User: How does this starting nanobody sit on its target, a permuted papain-like amidase of the YaeF/YiiX C92 family from Paenibacillus?

Target: MKTKRVTYDEIKGSLQTGDLLFCHGIFTEALQVEAMQGSPWSHIGMVVRLPGFEEPLFWESTTTQTLEDVMEHRIKTGPMLVTLKERIATDVSDGYDALFAFRLLKGERNDGMLAKLKAFIEEVHEASFPSLERMAFELLEGKLLRVQAGFKSFFCSELVAETYMRLGIMDRSMPSNSYRPIDLSDRTDLPLTSGYALADELLTLQDV

Nanobody: EVQLVESGGGLVQAGGSLRLSCVASGIDISDDLMAWYRQPPGNERDWVATIIRKKISYADSVKGRFTVSRDNAKNTLYLQMNSLEPEDTATYYCWDHDYKIWGQGTLVTVSS

A model of the two together, with the target as the first chain:
């Protein structure tokens, strides 16, 4: 069955906290992770819906210093919360046609989940993005040795995996630093907590 | 039957060139997200290049040396590989992301 295609405008009203966005892309450190995993997805983040914001937000860990974090009102690296529209528009304006995929999360969203998410965002707001050498080491520790890295730094897929674990969407059978973007994609059978499932990828093409 | 078939691999001296083909049957790839990957001996499969519509992206290790093109009339994806290095030795695979299918691969060996 052919992968479905949607525009951002078509899907933005349906997006909920926990939906994933995969990026092909322009983030230098993420491209090296992409090369190691054999996948076009070099970056990943999570959709967040918060009271007080009409637009979907994007929870990500990155080194790109182009957008202001909407909660801290400053440009930063590491874990950050930005508007999803501006993230997508920024990638397009840097000379790439945006190449994205959404995976919609099926399952219950409630006020308890929102509270856990807010607590986690607050816990890690000063965390950094690890160096390439540290990221490779943490990934190796997680995948082969099942050793959990500390939470003073996060690479992109580590942040998403840890967030899912904190929200109860994914258990801790593997440490969060064992996950690459491909491991969260529809190319793998990612086990989620009962009552949750990720839908197949929806390709999102943004024409320039 | 739906399949992708790569061809054009072989033995080449460092500095040489090869052109790989990926012929699709049973599906139309003209508007698909297509990619080339390679698997060096004893290693995982690495991304090489992606094409969707007019947009082509390359891994840094091949940028400037490799060129992707698509001939929609022949339902074929190409990889032109120039200035080959021994580190380019791998089995090269064609991937259609829309249908989630791989080709069987074609071996490229670059000798020093």
């Amino acid at each position: 069955m052919k992968t479905k295609r949607v525009t951002y405008d078509e899907i933005k009203g349906s997006l909920q906290t926990g939906d994933l966005l995969f990026c092909h892309g322009i983030f230098t450190e993420a491209l090296q992770v992409e090369a190691m995993q054999g996948s076009p997805w070099s970056h990943i983040g999570m959709v967040v819906r918060l009271p007080g914001f009409e637009e979907p937000l994007f929870w990500e860990s990155t080194t790109t210093q182009t957008l202001e974090d909407v909660m801290e009102h400053r440009i930063k690296t590491g874990p950050m919360l930005v508007t999803l529209k501006e993230r997508i528009a920024t990638d397009v304006s840097d000379g790439y046609d945006a190449l994205f995929a959404f995976r919609l999360l099926k399952g219950e969203r409630n006020d308890g989940m929102l509270a856990k998410l807010k607590a986690f965002i607050e816990e890690v707001h000063e965390a950094s993005f690890p160096s390439l050498e540290r990221m490779a080491f943490e990934l190796l520790e997680g995948k082969l040795l099942r050793v959990q890295a500390g939470f003073k730094s996060f690479f992109c897929s580590e942040l998403v995996a840890e967030t899912y674990m904190r929200l109860g969407i994914m258990d801790r059978s593997m440490p969060s630093n064992s996950y690459r973007p491909i491991d969260l994609s529809d190319r793998t059978d990612l086990p989620l907590t009962s009552g949750y499932a990720l839908a197949d990828e929806l390709l999102t093409l943004q024409d320039v | 039957e739906v399949q992708l078939v790569e061809s054009g691999g072989g033995l080449v001296q460092a500095g040489g060139s090869l052109r790989l083909s990926c012929v699709a049957s049973g599906i139309d790839i003209s508007d698909d997200l297509m990619a080339w990957y390679r698997q060096p001996p004893g290693n995982e499969r690495d991304w090489v290049a992606t094409i969707i519509r007019k947009k082509i992206s390359y891994a840094d290790s091949v940028k400037g040396r490799f060129t992707v093109s698509r001939d929609n009339a022949k339902n074929t994806l190409y990889l032109q590989m120039n200035s080959l290095e021994p580190e380019d030795t791998a089995t090269y695979y064609c991937w259609d992301h829309d249908y989630k299918i791989w080709g069987q691969g074609t071996l490229v060996t670059v000798s020093s």

Advisor: The structures and binding outcomes here all come from computation, not measurement. With each chain numbered sequentially, the binder's Leu33 and Ile52 rest against the target's Leu99, while its Ser57 hydrogen-bonds to the target's His24. CDR1 and CDR3 meet the target's positively charged N-terminal stretch, and the binder's Glu44 and Lys100 form salt bridges with Arg180 and with Asp186 and Glu201, respectively.

User: What happens with S57Q and Y99D?

Advisor: This mutant ranks worse. In the parent sequence, Ser57 in CDR2 bonds to the target's His24, and Tyr99 in CDR3 lies against its Lys2. Glutamine may be too long for the first spot, and aspartate gives up the ring's surface. The mutant has no reliable pose to check this against.

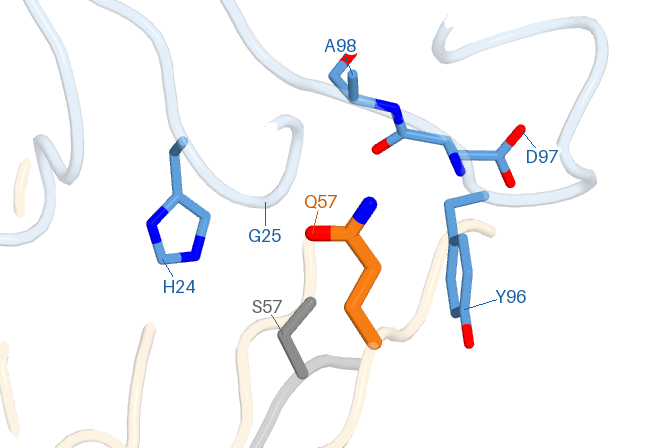
S57Q near the target's His24 and Asp97, with the old side chain gray, the new one orange and target residues blue. Throughout, dashed lines are the polar contacts of just the one model drawn; a bond that most other predictions lack is treated as absent in the text.

User: And R53F with D98W?

Advisor: Predicted affinity decreases. Phenylalanine removes a CDR2 positive charge near the target's Arg5, but tryptophan removes Asp98's salt bridge to that arginine and adds bulk where CDR3 bonds to the target's Thr3. The latter may dominate, though the mutant's placement is uncertain.

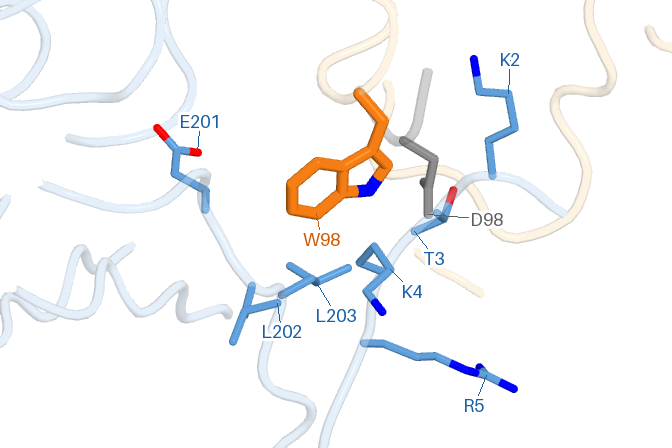
D98W beside the target's Lys2, Thr3 and Arg5.

User: What about T50I and K55L in CDR2?

Advisor: They are predicted to boost binding. Thr50 only grazes the target, whereas Ile50 packs against its His24 and Pro40. Leu55 trades lysine's contacts with the target's Tyr96 and Asp97 for one with Leu99. More hydrocarbon plausibly suits this largely nonpolar patch. Both changes enter the parent sequence.

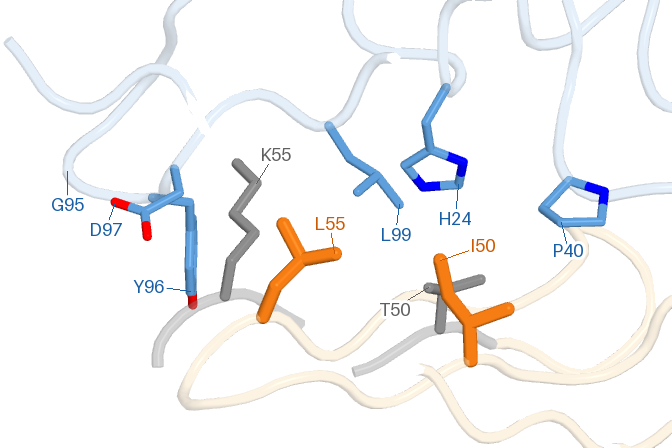
T50I and K55L with the target's His24, Pro40 and Leu99.

User: How do L33D and K100Y fare?

Advisor: They are expected to hurt badly, and no dependable pose emerges. Leu33 in CDR1 nestles against the target's Leu99 and Leu203, where a charge would be costly to bury. Tyrosine also cannot reproduce Lys100's salt bridge to the target's Asp186.

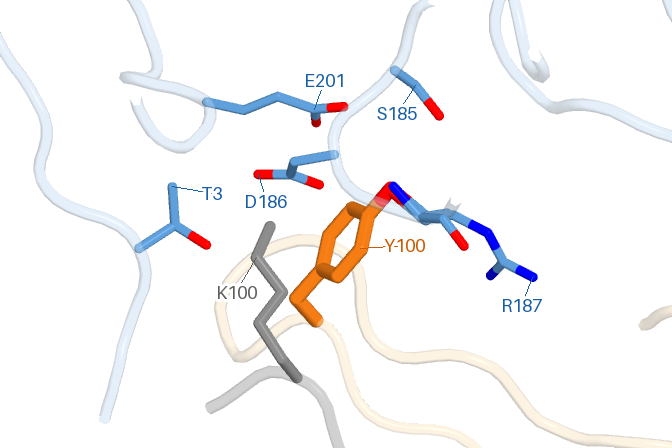
K100Y near the target's Asp186 and Glu201.

User: Suppose the isomers are swapped, with I50L and L55I?

Advisor: Predicted affinity is essentially unchanged. Leu50 keeps the contacts with the target's His24 and Pro40 and adds Leu99, while position 55 moves from Leu99 to the target's Asp97. Either branching pattern seems acceptable, unless the effects cancel. The parent sequence stays.

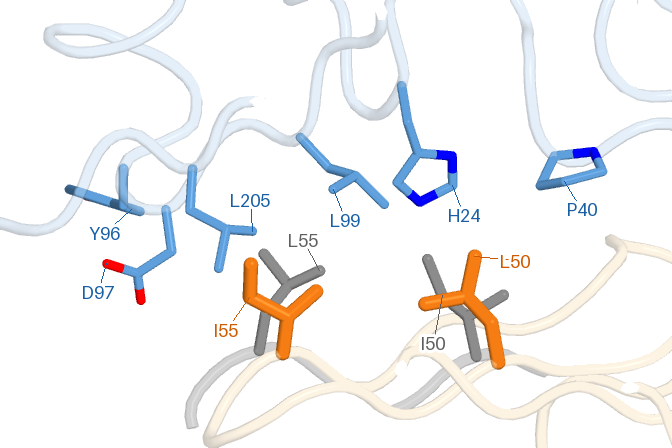
I50L and L55I among the target's His24, Pro40, Asp97 and Leu99.

User: What do L33Q and H97S do?

Advisor: They are predicted to diminish binding sharply. Glutamine puts a polar group where Leu33 meets the target's leucines. Serine is probably too short to replace His97 in CDR3, which bonds to the target's Glu201 and touches Leu203. Without a trustworthy pose, these remain inferences.

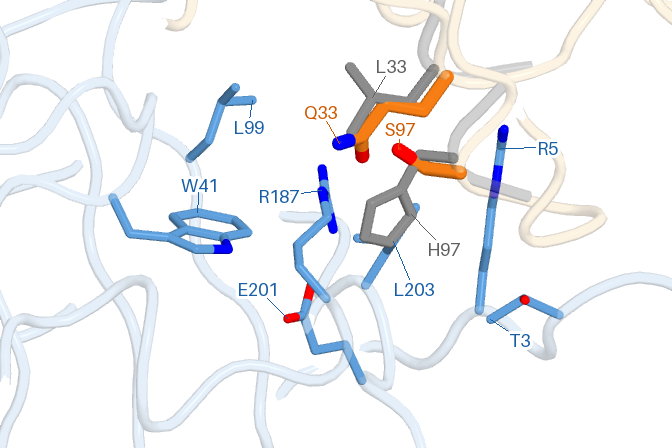
L33Q and H97S near the target's Leu99, Glu201 and Leu203.

User: How about D32Q and Y99R?

Advisor: This pair ranks better and is carried forward. Gln32 gives up aspartate's salt bridge to the target's Lys2 and only brushes Thr3 and Arg5. Arg99 lies against the target's Met1, where tyrosine met Lys2. The binder's Lys100 gains a salt bridge to Asp200, but its Asp31 loses one to Arg5, so the contacts do not clearly explain the gain.

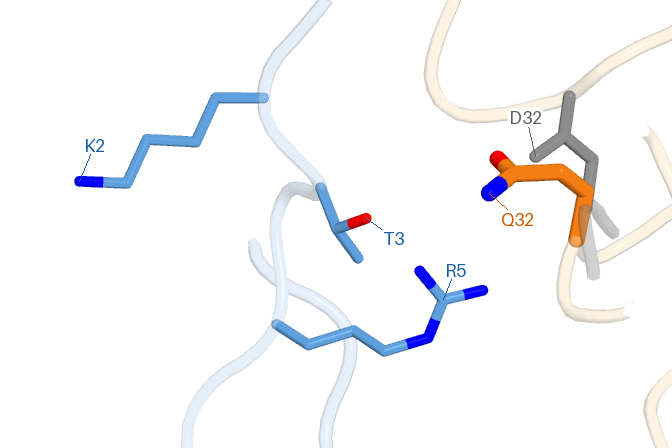
D32Q beside the target's Lys2, Thr3 and Arg5.

User: And L33M with S57T?

Advisor: Predicted affinity decreases steeply, and the mutant finds no convincing pose. Methionine is nonpolar but shaped differently from the leucine that fits against the target's Leu99 and Leu203. Threonine keeps serine's hydroxyl but adds a methyl beside the target's His24. At least one site seems sensitive to shape.

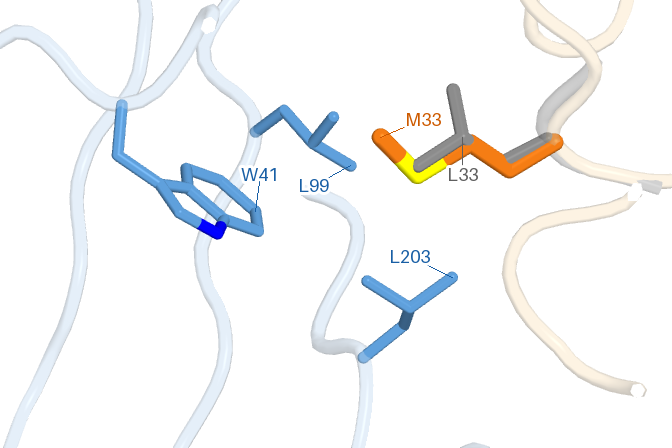
L33M laid onto the parent's pose, with the target's Trp41, Leu99 and Leu203.

User: What comes of S57D and D98R?

Advisor: They are expected to reduce affinity greatly. Aspartate replaces the small hydroxyl bonded to the target's His24 with a charge. Arginine replaces Asp98's attraction to the target's Arg5 with likely repulsion. The mutant cannot be placed with confidence.

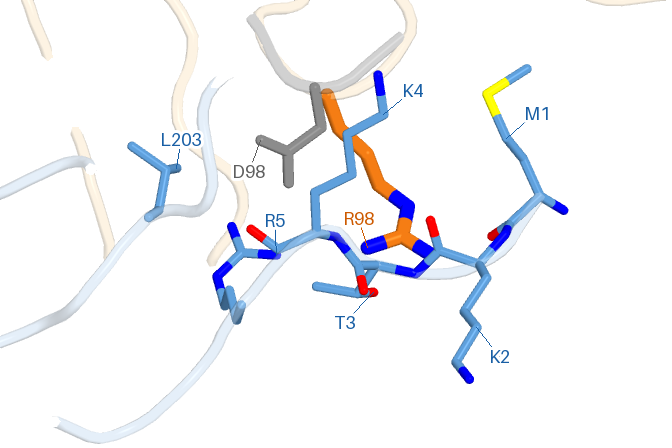
D98R laid onto the parent's pose, near the target's Lys4 and Arg5.

User: What about R53G and L55I?

Advisor: The mutant ranks worse. Although close to the target's like-charged Arg5, Arg53 packs against Leu205 and pairs with Asp207; glycine makes no lasting contact. Position 55 shifts from the target's Ala98 to Leu99, and the binder's Asp98 loses its bridge to Arg5. Since L55I appeared in a neutral pair, glycine is the likelier cause.

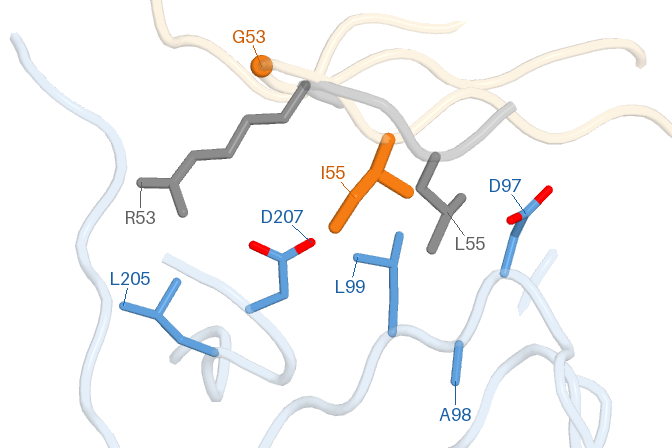
R53G and L55I near the target's Leu99, Leu205 and Asp207.

User: How does the binder take L55F and S57W?

Advisor: These are expected to hurt considerably. Leu55 touches the target's Ala98, and Ser57 sits against its His24. Two aromatic rings may crowd this part of CDR2, and serine's hydroxyl is gone, though no reliable pose shows a clash.

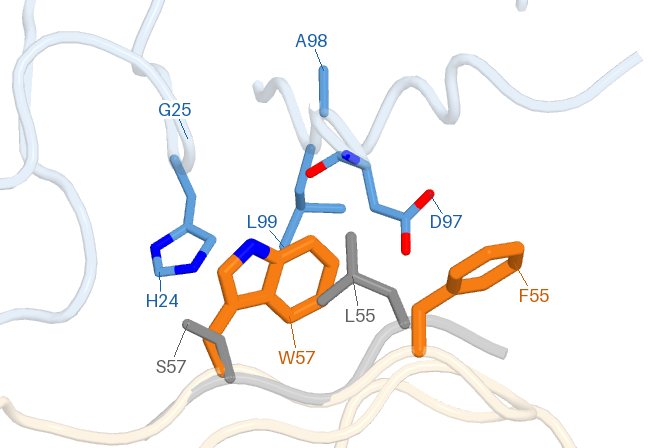
L55F and S57W laid onto the parent's pose, by the target's His24 and Ala98.

User: And D31Q with R53E?

Advisor: They are expected to enhance affinity, and both join the parent sequence. Gln31 keeps the backbone hydrogen bond to the target's Arg5. Glu53 retains contact with Leu205 and turns a like-charge encounter with Arg5 into a salt bridge, giving up the one to Asp207. The binder's Asp98 loses its own bridge to Arg5, while Gln32 gains a bond to Met1's backbone. The charge reversal is a plausible cause, but is not isolated.

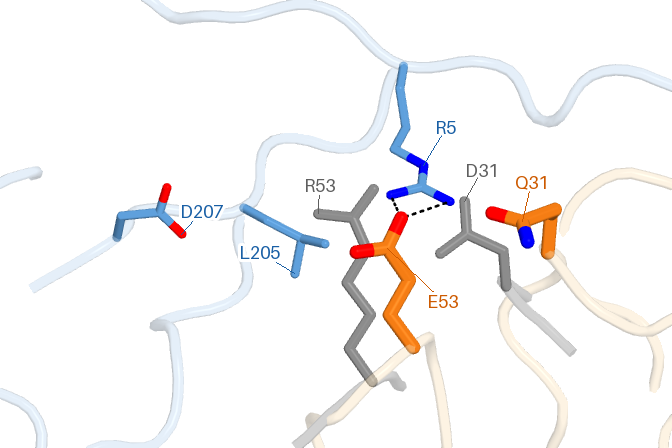
D31Q and R53E with the target's Arg5, Leu205 and Asp207.

User: What do L33F and H97M give?

Advisor: This mutant ranks far worse, with an unresolved pose. Phenylalanine may not fit where Leu33 meets the target's Leu99 and Leu203, and methionine cannot supply His97's hydrogen bond to the target's Glu201.

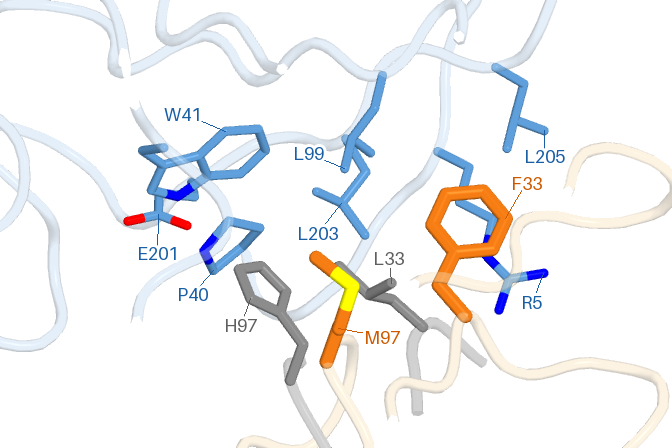
L33F and H97M near the target's Leu99, Glu201 and Leu203.

User: How about I52V and K100R?

Advisor: They are predicted to diminish binding substantially. Ile52 in CDR2 packs against the target's Arg5 and Leu205, which the shorter valine hardly reaches. Arg100 keeps lysine's bridge to the target's Asp186 but loses Asp200. The binder's framework also loses contacts with Gly38 and Arg187. Similar chemistry apparently does not guarantee a similar fit.

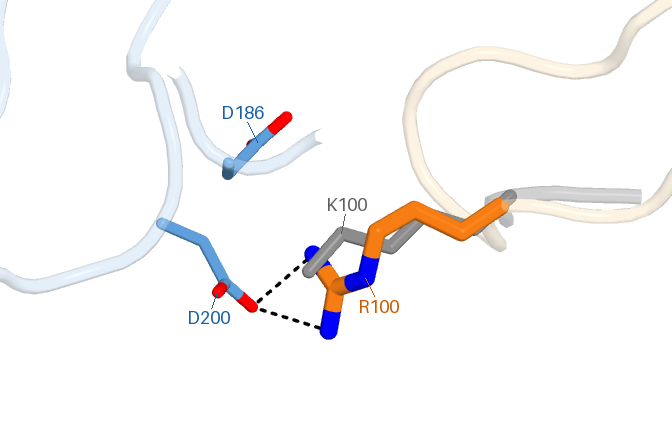
K100R beside the target's Asp186 and Asp200.

User: What happens with L33A and L55R?

Advisor: Predicted affinity decreases markedly. Ala33 loses the target's Leu99 and only skims Leu203. Position 55 leaves the target's Asp97, with arginine bonding to Gln206's backbone and pairing with Asp207. The binder shifts, and its Ile50 leaves His24. The new polar bonds seemingly cannot repay the lost packing.

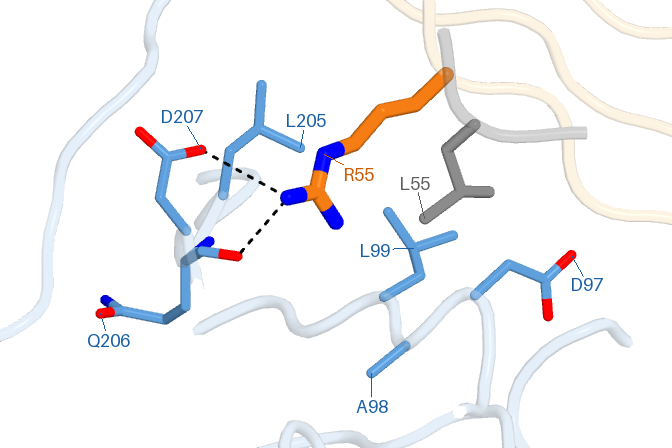
L55R near the target's Asp97, Gln206 and Asp207.

User: And L55K with R99D?

Advisor: The pair ranks much worse. Lys55 touches the target's Leu99 instead of Asp97, and Asp99 exchanges arginine's contact with Met1 for a salt bridge to the target's Lys4. The binder's Asp98 regains its bridge to Arg5, but Leu33 loses Leu99 and Gln32 loses its bond to Met1. Those losses may outweigh the added charge pairs.

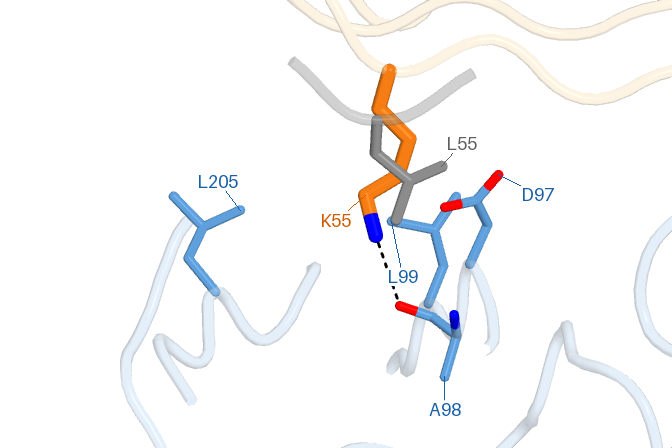
L55K beside the target's Asp97 and Leu99.

User: Which design comes out best?

Advisor: The one carrying D31Q, D32Q, T50I, R53E, K55L and Y99R. It ranks far better than the start, with a moderately confident predicted interface.

Final sequence: EVQLVESGGGLVQAGGSLRLSCVASGIDISQQLMAWYRQPPGNERDWVAIIIEKLISYADSVKGRFTVSRDNAKNTLYLQMNSLEPEDTATYYCWDHDRKIWGQGTLVTVSS

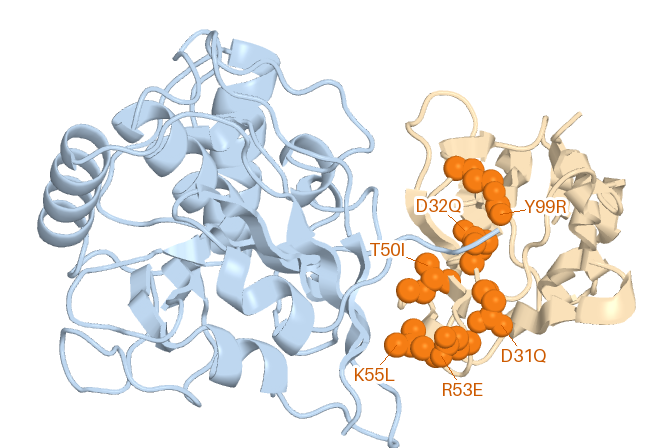
The final complex, with the target pale blue, the binder pale orange and the side chains that differ from the start as orange spheres.

User: So what does this target want from a binder?

Advisor: The predictions favor closely fitted aliphatic side chains at the center: binder Leu33 against the target's Leu99 and Leu203, Ile52 against Leu205, and isoleucine or leucine at binder positions 50 and 55. Small, polar Ser57 suits the target's His24, and His97 suits its Glu201.

Around these, they favor binder Glu53 facing the target's Arg5, Lys100 between Asp186 and Asp200, and Gln31, Gln32, Asp98 and Arg99 along the N-terminal stretch. The unchanged framework adds Trp47 against the target's Pro40, Tyr37 against Arg187 and Glu44 paired with Arg180.

They disfavor replacing the binder's Leu33, Ser57, His97, Asp98 or Lys100, shortening Ile52, or using glycine at 53, a positive charge at 55 or aspartate at 99. Because every change comes paired, these preferences are inferred, most firmly for Leu33 and Ser57, where varied replacements all accompany predicted losses.